The target is shikimate kinase from Alphaproteobacteria: MFTFTPEQRREFSADIDSHYSANTNKTIVLVGLMGSGKTALGKRLAVALDRPFIDSDQLIEHEASLSVRDIFELSGEPKFREIERNTILKHVTGAPVILSTGGGAFCDPRTRAEIIEHAISIWIDSTPKNLLRRIGNTASRPLLTTGDPLEILTRLRETRLADYKQAELHVRTGRHTRRVSMKKILNILEQTGYITCLSDKQTGDKPADKALR

The starting minibinder is: MSIPAAFDQELIARIEQLLREVRTAPDRGSRAALAEERKLETQLRRVQPMLRILLAEDEARRAQ

Folding the sequences together gives this model.
């Protein structure tokens, strides 16, 4: 289900300083490595633009009732990439959503072409150190247990850099807050004309601050 | 709804093939083989009910 609870909406809205409207019916697709914050930022962007949120890996896992790792082991990478491509194509050609993709999706040339043709693509970039910090517990990530996690993430970013650079929009995330990251994303979307800022939310517009007035 | 029911059918067929292989291998009954068999059985129990849901959704869509 793509909808958020009121509590989730309050949580995500707290990181957004203004009200916006979308000027386009194109889906917005977030691409980049694990640990870049695509899903967390995508959920917030979905709240900001009043659009559904989809994570393509989670959707595939739900409909296969197996993890992506299990699907790879059972069916192989080429079949997974085919299913992933078809899933993404469906959501970039349908009703507008915010779509978070797995780290390898944009590196498949056919999937990349579909995203570029039909959607607004945003590369959420981070340094390998920042990726590792956000991932935290690497024991649950099999790719990161085969060696030094920082070295693995560095090589992975280097391998995929040329692919991710083909995204229309680029946003670097760092050690800063999600509020700062959301401001970067919303600013670049506004600067390119894809969204319009309708109004700023009041500074200090928290329940306690409102109650004092 | 985003992936075809045929994909879940292919997953089931692959899991069943691997189960036959584990159950007939020279090392059947070993600790490793039993662990693999349990894993495959768990995966099968997950995919089979989902396939039924996906097939029912496909039929409902065709009826519209």

Every structure and every effect on binding here is computed from a model's view of the interface, not measured.

Our first step gives the binder serine in place of Ile3, proline in place of Glu10 and tyrosine in place of Arg46. Ile3 rests against the target's Glu63, Ala64 and Ile83, Glu10 forms a salt bridge with target Lys79, and Arg46 contacts target Ser65. Consider these mutations together: relative to the starting design, our template, predicted affinity is sharply lowered. The variant cannot be placed reliably. Serine gives up hydrophobic surface and proline may disrupt the first helix, but their effects cannot be separated.

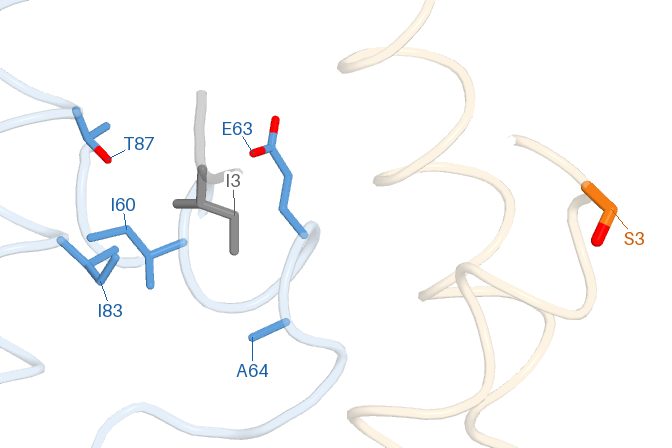
Serine in place of Ile3, overlaid on the template's pose near target Glu63, Ala64 and Ile83, with the old side chain gray, the new orange and target residues blue. Throughout, dashed lines are the polar contacts of just the one model drawn; some don't hold up in repeat predictions, and the text doesn't count them.

Next come threonine in place of Ser2, phenylalanine in place of Gln43 and alanine in place of Met50. On the target, Ser2 touches Leu59, Glu63 and His91, Gln43 meets Leu66 and hydrogen-bonds to Asp70, and Met50 lies against His62 and Glu63. This variant's predicted binding is far weaker than the template's. No dependable arrangement emerges, so the cause stays open.

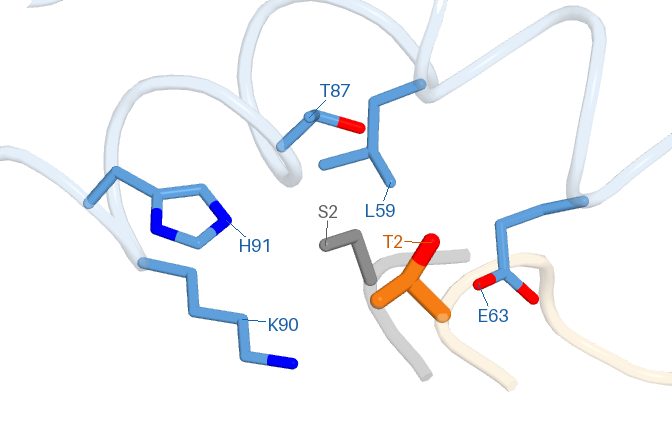
Threonine in place of Ser2, with target Leu59, Glu63 and His91.

Now take asparagine in place of Ser2, arginine in place of Ile3 and tyrosine in place of Leu11. Ser2 and Ile3 both contact target Glu63, while Leu11 sits against target Leu66 and Leu74. The way I read the prediction, this is a large loss for binding. The binder's position becomes uncertain, perhaps because larger, more polar groups fit poorly where two aliphatic side chains sat.

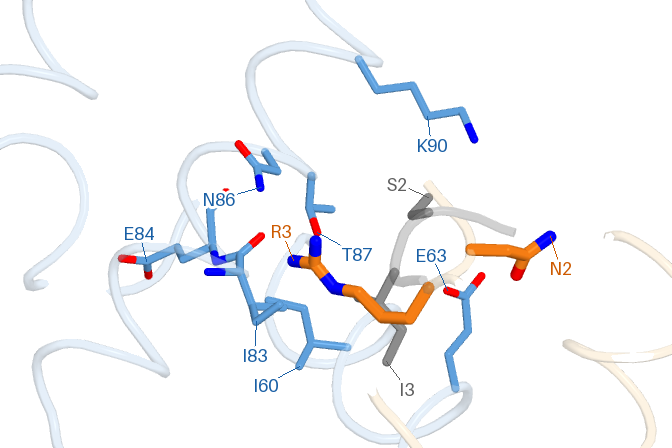
Arginine in place of Ile3 and asparagine in place of Ser2, overlaid on the template's pose near target Glu63, Ile83 and Asn86.

The next step puts aspartate in place of Ser2, asparagine in place of Asp8 and tyrosine in place of Leu54. Ser2 has the contacts we just saw; Asp8 and Leu54 graze target Glu63, and Asp8 also brushes target Ala64. If these mutations are made, the binder is expected to bind better, and this becomes the template.

Asn8 hydrogen-bonds to the backbone of target Glu63, and Tyr54 leans on that same residue. Asp2 has no lasting partner, and Ile3 trades target Glu63 and Ala64 for Asn86. Replacing a negative charge with a hydrogen-bond donor at position 8 plausibly helps beside a glutamate, though that mutation is not isolated.

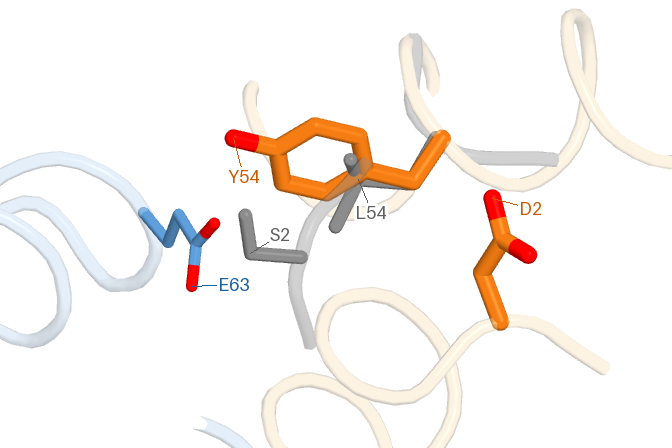
Aspartate in place of Ser2 and tyrosine in place of Leu54, with target Glu63 and the old binder overlaid on the new pose.

From there we try arginine in place of Asn8, tyrosine in place of Arg14 and tyrosine in place of Arg46. Asn8 and Arg14 hydrogen-bond to the target backbone at Glu63 and Leu74 respectively, and Arg46 lies along target Ser65 and Leu66. Consider this trio: computed affinity falls far below the template's. There is no trustworthy pose to inspect, but losing those backbone bonds could be costly.

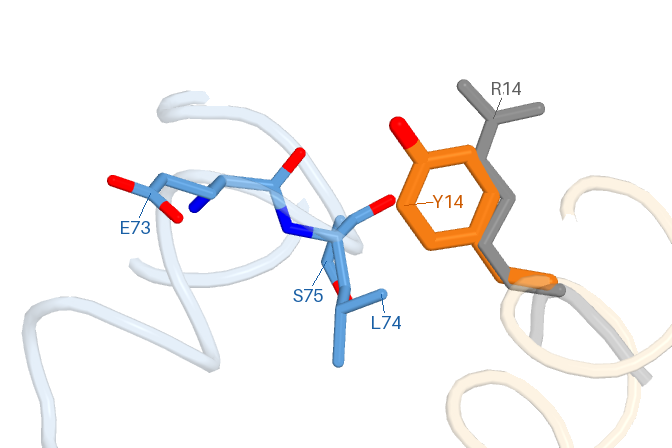
Tyrosine in place of Arg14, overlaid on the template's pose near target Glu73, Leu74 and Ser75.

Here is a single mutation, tryptophan in place of Glu10, the salt-bridge partner of target Lys79. It is the tryptophan variant we assess, and its modelled binding is far stronger than the template's, so we carry it forward.

Trp10 lies against target Ser75 and Lys79, and the binder's Phe7 picks up target Ile60 and Ala64. Lysine has a long hydrocarbon stem beneath its charge. Covering that stem with a broad ring probably pays more than an ion pair that must compete with water.

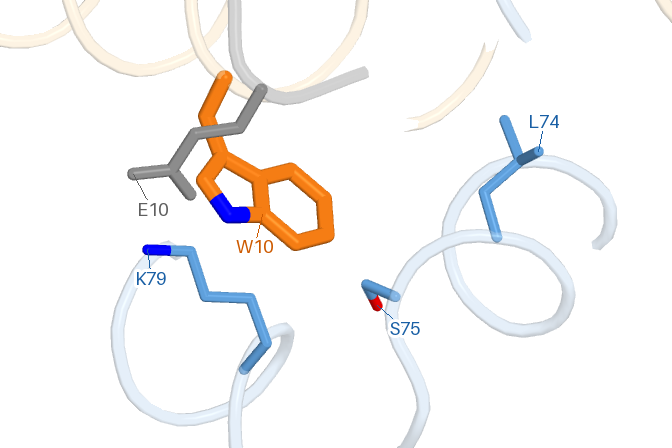
Tryptophan in place of Glu10, with target Leu74, Ser75 and Lys79.

Next are alanine in place of Pro4, alanine in place of Met50 and leucine in place of Tyr54. All three outgoing residues touch target Glu63, and Met50 also touches target Ser65. As I see it, this is a predicted gain for binding, and it gives us a new template.

Ala4 keeps the contact with target Glu63, Leu54 only skims it, and Ala50 and Asn8 settle against target Ala64. Phe7 exchanges target Ile60 and Ala64 for Lys79. Smaller side chains may let the helices seat more comfortably here. Ala50 also appeared in an earlier losing combination, so a group's result is no verdict on each member.

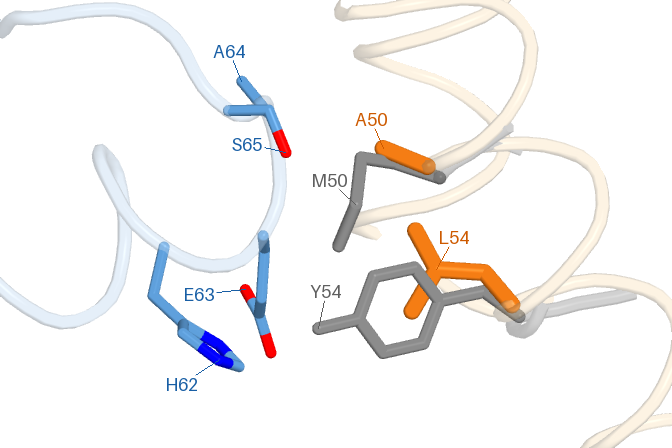
Alanine in place of Met50 and leucine in place of Tyr54, with target His62 through Ser65.

We turn to alanine in place of Leu11, lysine in place of Leu18 and phenylalanine in place of Gln43. Leu11 presses on target Leu74, Leu18 just reaches it, and Gln43 touches target Leu66. If we make these mutations, the binder is predicted to bind worse. Lys18 now meets target Leu74 and Phe43 spans target Leu66 and Asp70, but Ala11 scarcely reaches Leu74, and the binder's Glu36 comes near target Glu73. Thinner packing and charge repulsion may outweigh the additions.

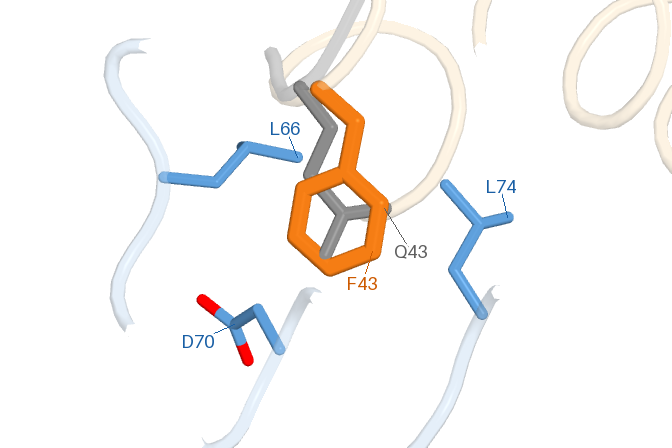
Phenylalanine in place of Gln43, with target Leu66, Asp70 and Leu74.

Another step brings valine in place of Leu11, valine in place of Leu40 and tyrosine in place of Val47. Leu11 contacts target Leu74, Leu40 grazes it, and Val47 rests on target Leu66. Consider the three together: expected affinity is greatly lowered. No clear docking emerges. Tyrosine may crowd the target, while the shorter valines may leave gaps.

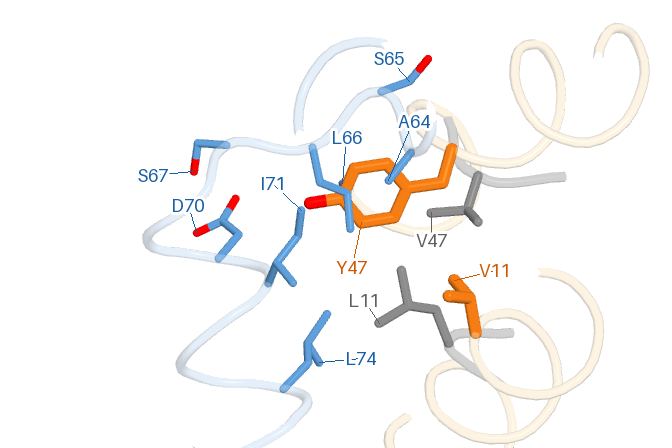
Tyrosine in place of Val47 and valine in place of Leu11, overlaid on the template's pose near target Leu66, Ile71 and Leu74.

What about isoleucine in place of Val47, that neighbour of target Leu66? This variant's predicted binding is on par with that of the template, which we keep. Ile47 reaches target Ala64 as well as Leu66, Leu11 adds target Ile71, and Gln43 hydrogen-bonds to target Asp70. There seems to be room for another carbon, but the extra contacts bring no evident benefit.

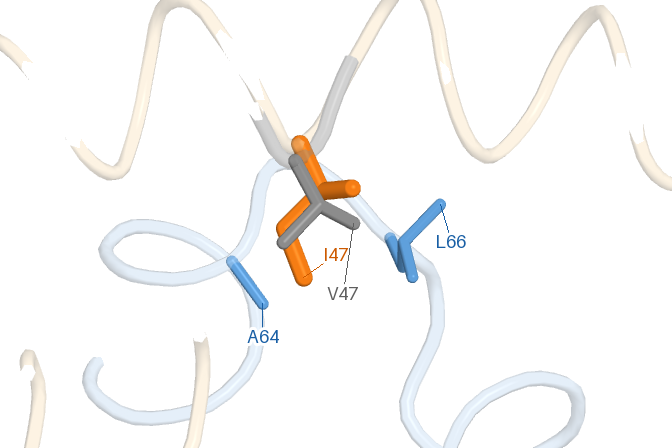
Isoleucine in place of Val47, with target Ala64 and Leu66.

Now we put serine in place of Asp2, which only brushes target Lys90. To my eye, the prediction makes this a non-event for binding. Ser2 finds no stable partner, and the template keeps its aspartate. This reversal suggests that Asp2 contributed little to the earlier gain.

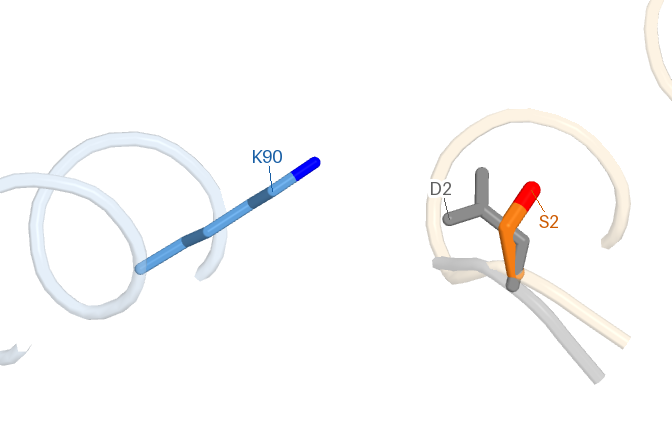
Serine in place of Asp2, with target Lys90.

Serine in place of Asp2 returns alongside leucine in place of Ile3 and isoleucine in place of Leu55. Asp2 grazes target Lys90, Ile3 touches target Asn86, and Leu55 makes no consistent contact. If all three are made, the binder is expected to bind about equally well, so the template stands. Leu3 still meets target Asn86 and the other two stay unengaged, so a similar hydrophobic side chain apparently serves at position 3.

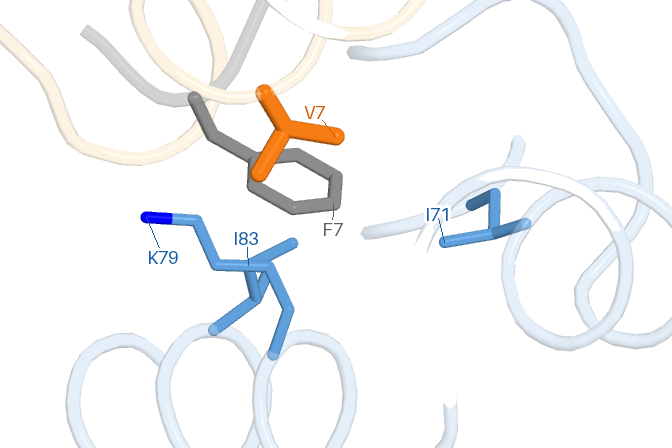
Valine in place of Phe7, with target Ile71, Lys79 and Ile83.



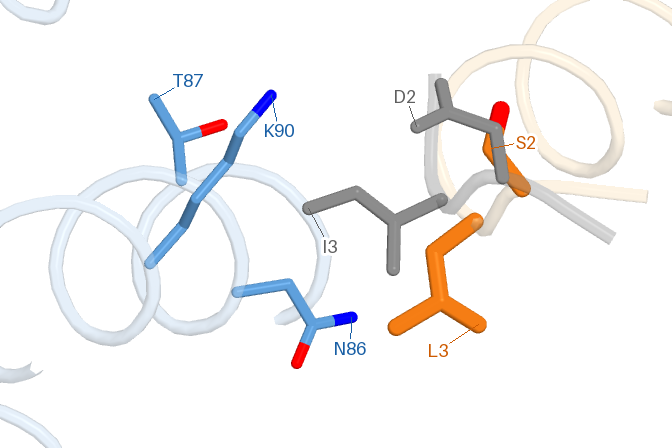
Leucine in place of Ile3 and serine in place of Asp2, with target Asn86, Thr87 and Lys90.

The step taken just before that one, from the same template, puts valine in place of Phe7, tryptophan in place of Arg14 and methionine in place of Ile15. Phe7 nestles among target Ile71, Lys79 and Ile83, while Arg14 and Ile15 engage target Leu74. Consider this set: modelled affinity is steeply lowered. No reliable pose remains; valine probably underfills the ring's space, and Arg14's hydrogen bond may be missed.

Then come arginine in place of Ala6, phenylalanine in place of Trp10 and isoleucine in place of Leu55. Only Trp10 steadily touches the target, at Ser75 and Lys79. It is this combination we assess, and its computed binding roughly matches that of the template, which stays. Phe10 covers the same target residues, while Arg6 and Ile55 find no regular partner. An aromatic face may be what matters at position 10.

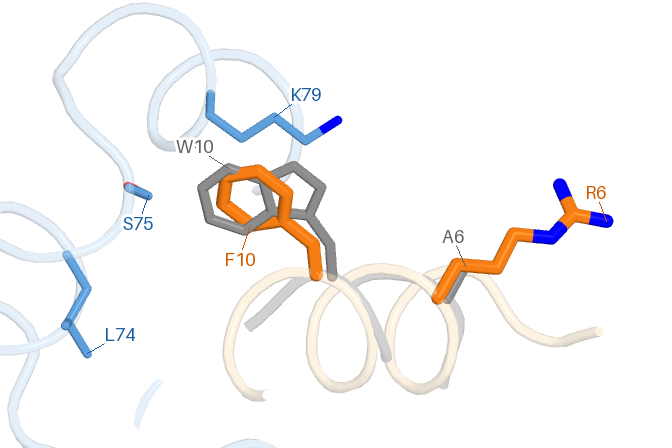
Phenylalanine in place of Trp10 and arginine in place of Ala6, with target Ser75 and Lys79.

Take tyrosine in place of Phe7, tryptophan in place of Arg14 and tyrosine in place of Ile15. Again, Phe7 contacts target Ile71, Lys79 and Ile83, and the other two hold target Leu74. The way I see it, this is a heavy predicted loss for binding. The placement is unresolved; burying a hydroxyl or crowding Leu74 could contribute, as could losing Arg14.

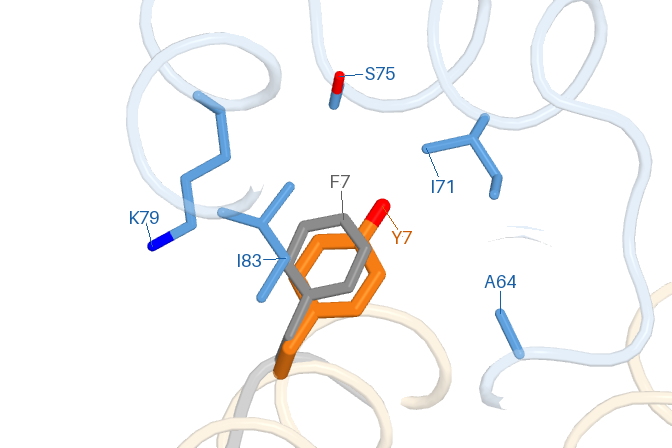
Tyrosine in place of Phe7, overlaid on the template's pose near target Ile71, Lys79 and Ile83.

Now try lysine in place of Ile3, histidine in place of Asn8 and phenylalanine in place of Leu11. On the target, Ile3 touches Asn86, Asn8 engages Glu63 and Ala64, and Leu11 meets Leu74. If these mutations are made, the binder is predicted to bind far worse. Phe11 spreads across target Leu66, Ile71, Leu74, Ser75 and Ile83, and His8 hydrogen-bonds to target Ser65 instead of Glu63. But Lys3 hardly reaches target Asn86, and Ala4, Phe7 and Arg46 lose target Glu63, Ile71 and Leu66 respectively. The bigger ring may gain its contacts at its neighbours' expense.

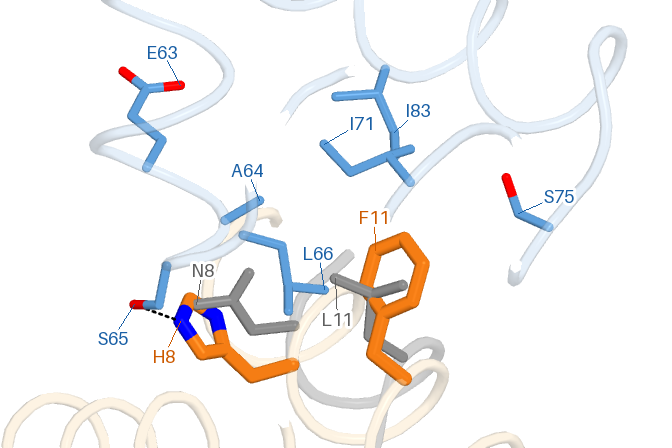
Phenylalanine in place of Leu11 and histidine in place of Asn8, with target Ser65, Leu66, Ile71 and Ile83.

The best design overall carries Asp2, Ala4, Asn8, Trp10 and Ala50, and is predicted to bind far better than the start: MDIAAAFNQWLIARIEQLLREVRTAPDRGSRAALAEERKLETQLRRVQPALRILLAEDEARRAQ

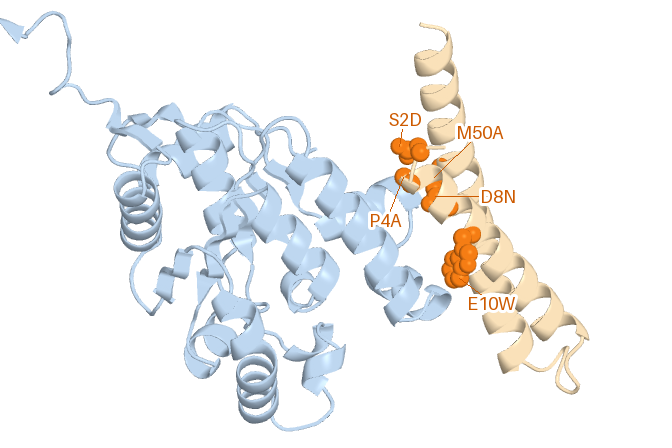
The final complex, with the target pale blue, the binder pale orange and side chains that differ from the start as orange spheres.

So what does this target want? On the binder's first helix, the predictions favor phenylalanine at 7 against target Ile71, Lys79 and Ile83, and an aromatic ring at 10 over target Ser75 and Lys79, where tryptophan gives the one isolated gain. They favor aliphatic side chains at 3, beside target Asn86, and at 11 and 15, against target Leu74, with Asn8 and Arg14 hydrogen-bonding to the target backbone.

On the second helix, Lys39 pairs with target Glu73, while Gln43, Arg46 and valine or isoleucine at 47 surround target Leu66, and a small residue at 50 fits against target Ala64. The predictions disfavor combinations that put proline in the middle of the first helix, make position 3 polar, resize 7 or 11, or bring rings to 14, 15, 43, 46 or 47, although each of those warnings rests on mutations made in groups.